# Side-chain changes in a minibinder for a Roadblock/LC7 protein

The target was a Roadblock/LC7 domain-containing protein from Nitrososphaerota.

Target sequence: MNNDEICNTLLKTNEAIRFVGVLGRNGDLVSGGHNSGIEQLLTPDEVKMSIHYAAKRWETRRNMSHRVGNAKYSITEYDKVKQISIPLSDSELLLISTDTKTDFNEIIGSVNKILDKNYSL

Starting binder: GVSEEEQQELLDAHKKRTGEAVEEIFEKHPGLSPKHRNQILKLQADSAEFVGSFLKENAQLPYERLEKLVDMQYRQVTAIFMEVVAEGELDAAN

Folding the sequences together gives this model.
């Protein structure tokens, strides 16, 4: 399943997702984007800035892996949204935004099901 | 909008601020490994490159808006520097 198919499937099966995208190494959006049915909270320039630094933060977490194992996901909850980051590979990061009422475990479970991942480190 | 001169002014200020932050980090954390020092230097260089492109792509925005957005980028990159420092301290402890 390629990155476009992953993003489209997540959007199709999870109405609460506001944004789903795959970020490359430098924070470039290589697949996905905003859910067209939901009003955007950030301007395009703010989105570009935000995803760039999300990718850079994840790079730092990869550097911890030799001590505590691989980072499996990261969750940041803001007043209006949750942002969930899940590594797809050494260089690709799945970034998902939802409302604050969505159970992040349901989102992680949906991702694992779509990716056909056995949950192991 | 902002001129090329104003873009360079904002970029130069960002480079100066991040350079000062890196110098302070290296002074306060002299035990950081070459690996972690190089990670910080790479983040610094990547941030300067990104800010330069960001300013060029968004030159139609008011100066005050761009100044604020560049300040937010400074805060983001320096927070990441501190994550690398924290990793380095864990490595040194073990």
């Amino acid at each position: 399943m390629n990155n476009d198919e992953i993003c489209n499937t997540l959007l199709k099966t999870n109405e609460a997702i506001r944004f789903v995208g795959v970020l490359g190494r430098n924070g470039d959006l290589v697949s996905g984007g905003h859910n067209s049915g939901i009003e955007q909270l950030l301007t395009p320039d703010e989105v570009k800035m935000s995803i760039h630094y999300a990718a850079k933060r994840w790079e730092t977490r990869r550097n911890m892996s030799h001590r505590v194992g691989n980072a499996k996901y990261s969750i940041t909850e803001y007043d209006k949204v949750k942002q969930i980051s899940i590594p797809l590979s050494d260089s690709e990061l799945l970034l998902i935004s939802t409302d604050t009422k969505t159970d992040f475990n349901e989102i992680i479970g949906s991702v694992n099901k779509i990716l056909d991942k056995n949950y192991s480190l | 909008g902002v001129s090329e001169e104003e873009q360079q002014e904002l970029l130069d200020a960002h480079k100066k601020r991040t350079g000062e932050a890196v110098e302070e980090i290296f002074e306060k954390h002299p035990g950081l490994s070459p690996k972690h020092r190089n990670q910080i230097l790479k983040l610094q260089a990547d941030s300067a490159e990104f800010v330069g492109s960001f300013l060029k792509e968004n030159a139609q925005l008011p100066y005050e808006r761009l100044e604020k957005l560049v300040d937010m980028q400074y805060r983001q990159v320096t927070a990441i520097f501190m994550e690398v420092v924290a990793e380095g301290e864990l490595d040194a402890a073990n």

All structures and binding outcomes here came from predictions of the interface, with no experiment behind them.

## The patch around target M49 and Y53

The Q73M variant was predicted to bind on par with the starting design, which stayed in place. In binder helix 3, Q73 had rested against target M49 and Y53 and hydrogen-bonded to the latter. Methionine kept the packing without the bond, and binder F50 gained contact with target Y53, perhaps compensating.

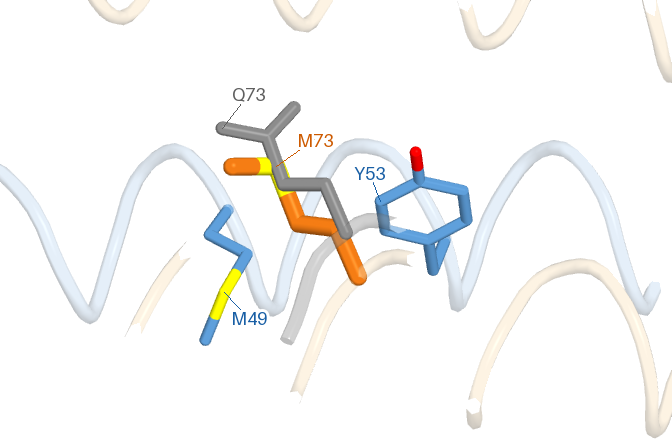
Q73M beside target M49 and Y53, with the old side chain gray, the new one orange and target residues blue. Throughout, dashed lines are the polar contacts of just the one model drawn; only those that persist from model to model count as bonds in the text.

Predicted affinity for F50L fell sharply. The ring of F50, in binder helix 2, had lain against target K48 and H52, and with leucine the binder could not be placed reliably. A smaller, branched side chain probably could not replace that broad, flat surface.

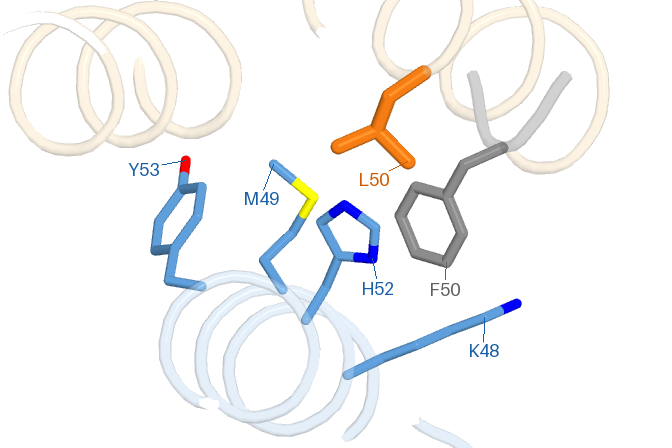
F50L with target K48, M49, H52 and Y53.

## Along binder helices 2 and 3

For L43A with D91N, the prediction was a loss. Binder L43 had leaned on target K56, while binder D91 formed a salt bridge with target R67. The changes removed nonpolar bulk and a negative charge, but the resulting pose was uncertain and neither could be blamed alone.

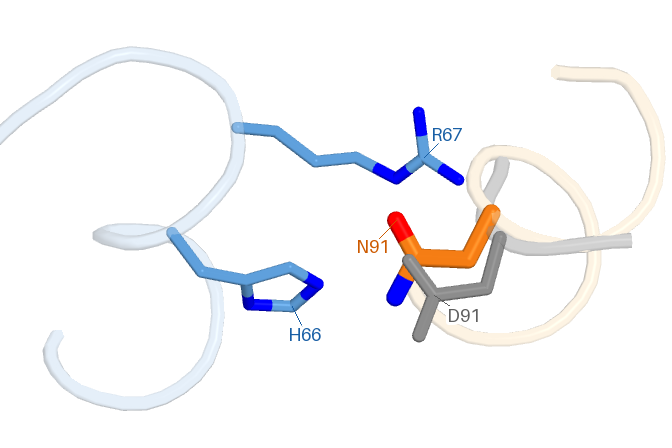
D91N overlaid on the earlier design's pose, with target H66 and R67.

The variant combining F50Y and L69V bound far more weakly than the start in the prediction, with no dependable pose. One change added a hydroxyl to the ring beside target K48 and H52; the other shortened a side chain touching target M49. Burying a polar group or loosening the packing could each have hurt.

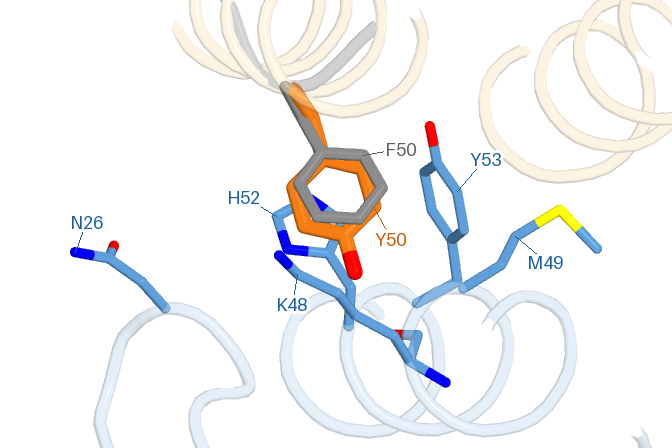
F50Y overlaid on the earlier design's pose, with target K48, M49, H52 and Y53.

Computed affinity for Q73Y dropped steeply. No trustworthy arrangement emerged to show what became of glutamine's contacts with target M49 and Y53. Since flexible methionine had been tolerated, the likely problem was fitting a wide, rigid ring there.

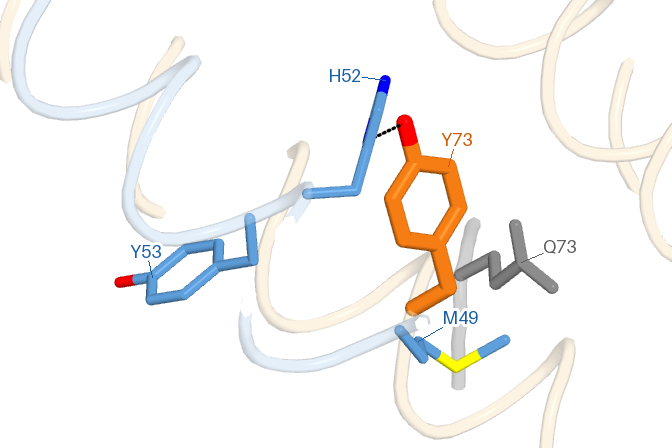
Q73Y with target M49, H52 and Y53.

The predicted result for Y74F was essentially no change. Neither ring at this helix 3 position touched the target consistently, so the hydroxyl seemed dispensable. Elsewhere, binder F50 picked up target Y53, while binder L69 and D91 lost their packing against target M49 and R67, respectively.

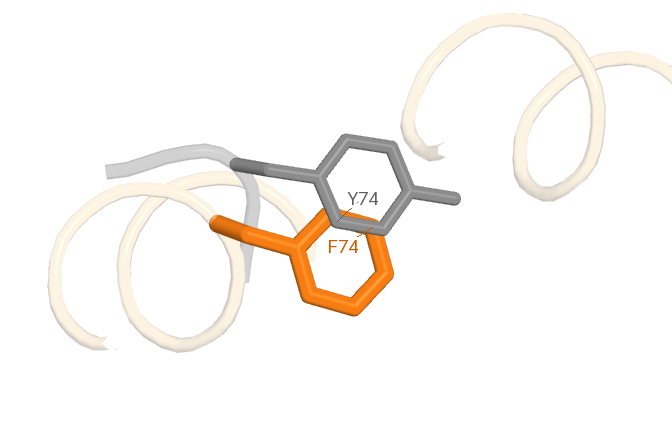
Y74F, with no target residue near enough to draw.

With K35S and D46Y, both in helix 2, modelled binding was far weaker than that of the start, still the best design so far. Binder K35 had only grazed target H66, whereas binder D46 made a salt bridge with target K56. Trading that charge pair for a bulky ring was a plausible cause, though the paired changes and unreliable pose left it unproven.

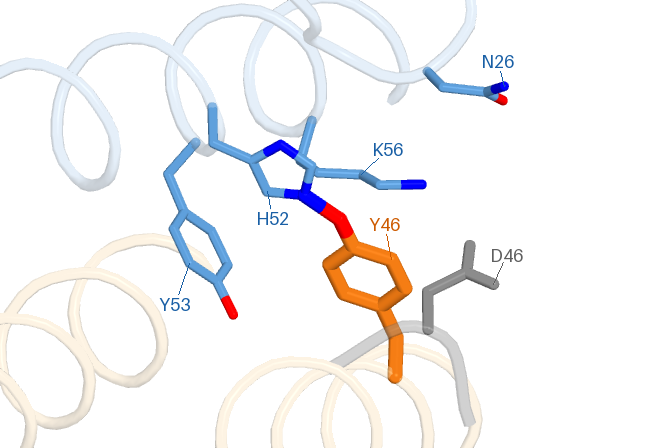
D46Y with target H52, Y53 and K56.

## The two ends of the interface

Predicted affinity for E87Q went up, making it the best design so far. Both side chains, in helix 3, sat against target M64, and binder F50 gained contact with target Y53. A neutral amide may have suited the nonpolar methionine better than a carboxylate did. The F50 contact was a less convincing explanation, having also appeared in variants that made no difference.

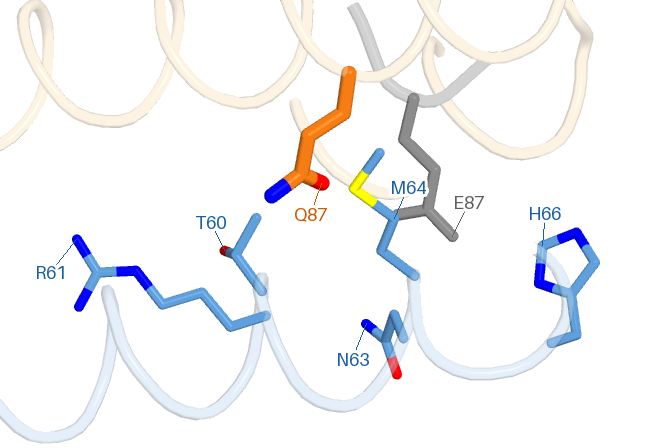
E87Q with target T60, N63 and M64.

Adding N58Y gave a predicted gain, and it was carried forward too. At the end of binder helix 2, asparagine had scarcely reached target D45, but tyrosine lay against both D45 and K48. Binder L61 and L69 also met target D45, although binder L90 lost target M64. The ring probably helped by covering the carbon portions of those charged side chains.

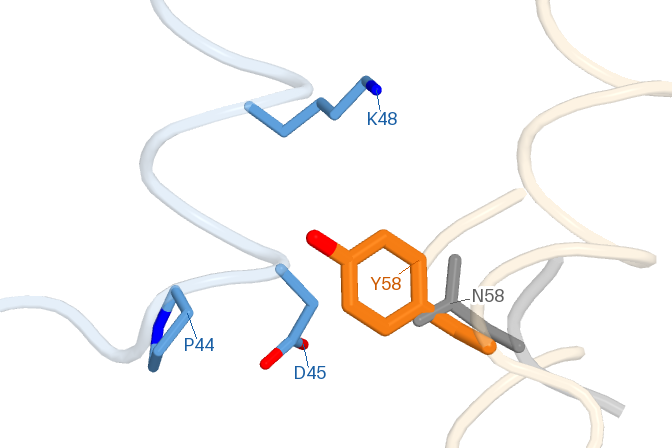
N58Y with target P44, D45 and K48.

## Around target Y53, K56 and R57

The Q76E variant was expected to bind about as well as the best design so far and was not kept. This helix 3 position stayed against target Y53, its hydrogen bond to target R57 became a salt bridge, and binder L69 gained contact with target M49. The cost of stripping water from a carboxylate may have cancelled the added attraction.

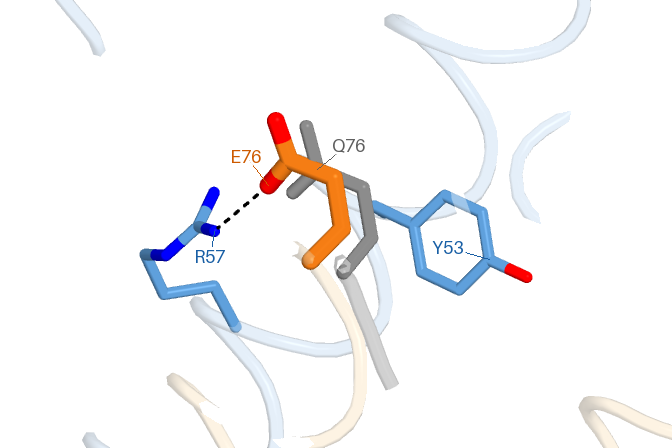
Q76E with target Y53 and R57.

Computed affinity went down for K42Y with I80D. In helix 2, Y42 replaced a positive charge near target K56 and hydrogen-bonded to target K56 and E59, which looked favorable. In helix 3, however, I80 had fitted against target Y53, K56 and R57, and aspartate hardly reached them. Binder L43 also lost target K56, and binder S47 and F50 lost target Y53. Lost packing may have outweighed the new bonds, though neither change was tried alone.

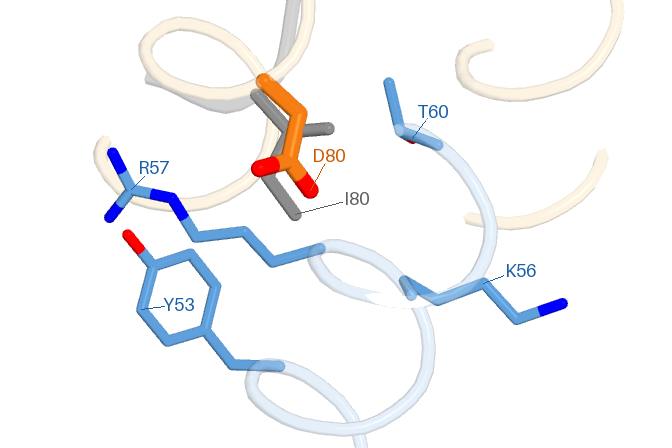
I80D with target Y53, K56 and R57.

For V77I, the prediction was no real change, so valine stayed. The extra carbon turned a glancing contact between helix 3 and target Y53 into fuller packing, apparently too small an addition to matter.

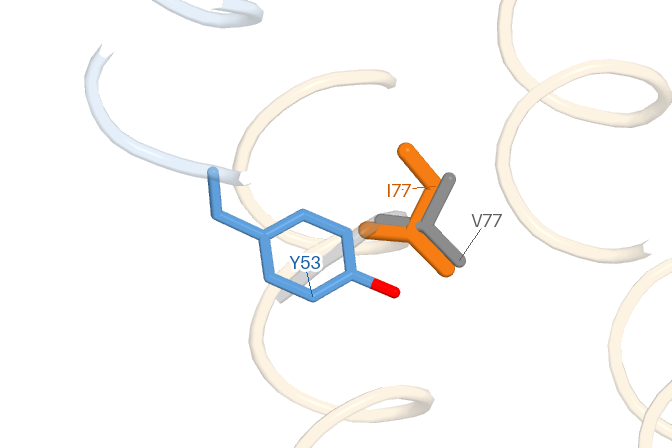
V77I beside target Y53.

## From target Y53 out to N63 and M64

The variant carrying H36Y and Q73S was predicted to bind more strongly than the best design so far and replaced it. In helix 2, H36 had lacked a consistent partner, while tyrosine settled against target N63. The smaller S73 preserved glutamine's packing with target M49 and Y53 and its hydrogen bond to Y53. Binder F54 also gained target M49, and binder Q87 gained packing and a hydrogen bond with target N63. Either change, or both, could have supplied the benefit.

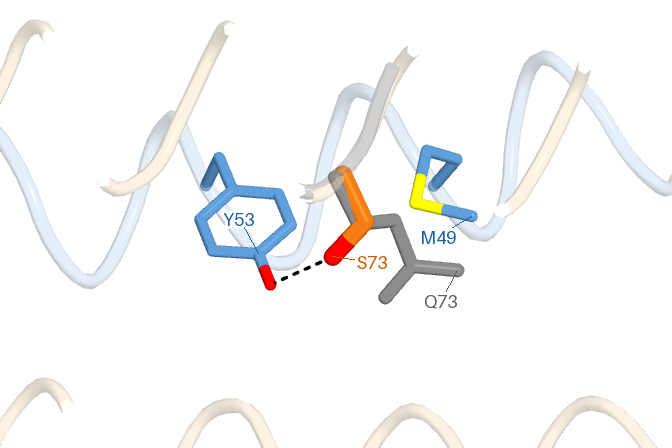
Q73S with target M49 and Y53.

Predicted affinity for Q87M declined. Binder Q87 had by now been hydrogen-bonding to target N63 and the backbone of target T60, whereas methionine retained only the packing against target M64. Binder K35 and Y36 shifted from target N63 toward M64, and binder V84 lost target T60. Together with the glutamate comparison, this suggested a preference for an uncharged side chain that could donate hydrogen bonds.

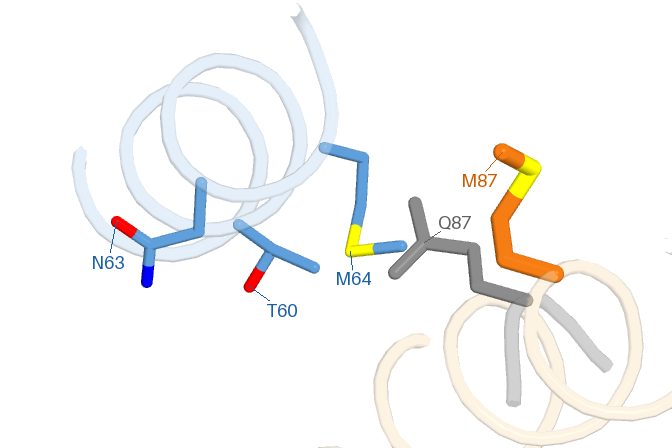
Q87M with target T60, N63 and M64.

The computed verdict on L90F was a tie, and leucine was retained. Both residues, late in helix 3, touched target M64. Binder N94 gained a backbone hydrogen bond with target R67 while binder D91 lost target M64, so the larger ring seemed merely to rearrange contacts.

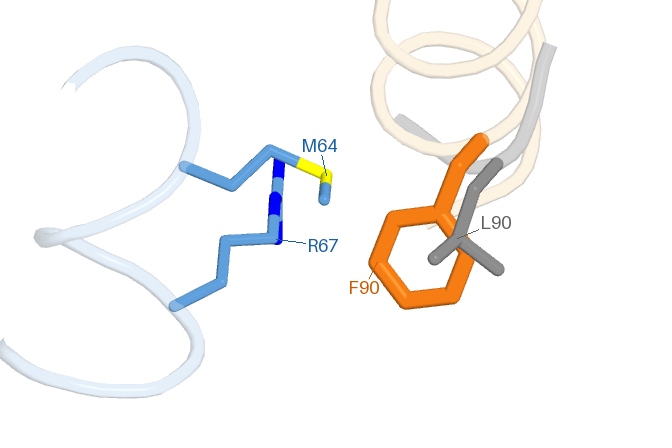
L90F with target M64 and R67.

With D46N and V77W, modelled binding was weaker than that of the best design so far. Asparagine gave up the salt bridge to target K56, and tryptophan leaned on that lysine instead of valine's partner, target Y53. Binder L43 lost target K56, and binder S47 lost its hydrogen bond to target Y53. Both the missing charge and crowding could have contributed.

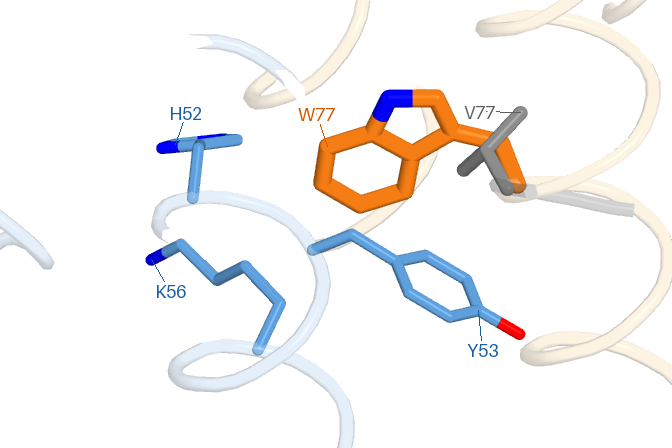
V77W with target H52, Y53 and K56.

## The whole interface

The best design overall carried H36Y, N58Y, Q73S and E87Q. It had a confidently modelled interface and was predicted to bind far better than the start.

Final binder: GVSEEEQQELLDAHKKRTGEAVEEIFEKHPGLSPKYRNQILKLQADSAEFVGSFLKEYAQLPYERLEKLVDMSYRQVTAIFMEVVAQGELDAAN

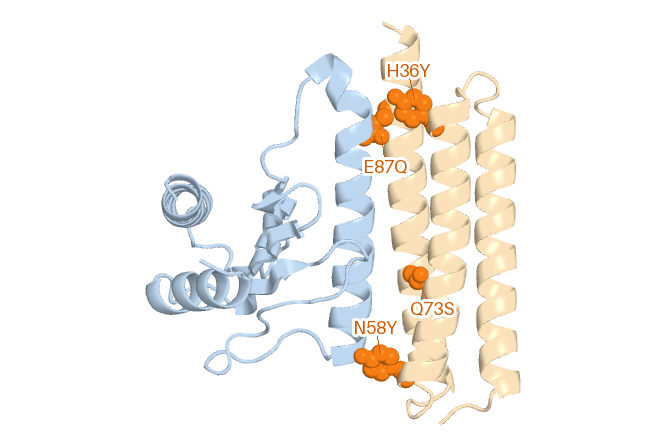
The final complex, with the target pale blue, the binder pale orange and side chains differing from the start as orange spheres.

The predictions favored a largely nonpolar center: binder F50 and F54 over target K48 and M49, with F50 also covering H52 and Y53, and binder L43 and I80 against target K56. Around it, binder D46, E57, E83 and D91 supplied acidic partners for target K56, K48, R61 and R67, respectively. At the ends, they favored tyrosine at binder position 58, against target D45 and K48, and a neutral amide at 87, beside target T60 and N63. Binder Y36 and S73 were supported only as a pair.

Extra bulk from V77I or L90F and extra charge from Q76E brought no predicted benefit. The clearest things to avoid in the binder were leucine at 50, tyrosine at 73, and methionine or glutamate at 87. Paired changes also cautioned, less directly, against removing the acid at 46 or 91, shrinking 43 or 69, and placing tyrosine at 50, tryptophan at 77 or aspartate at 80.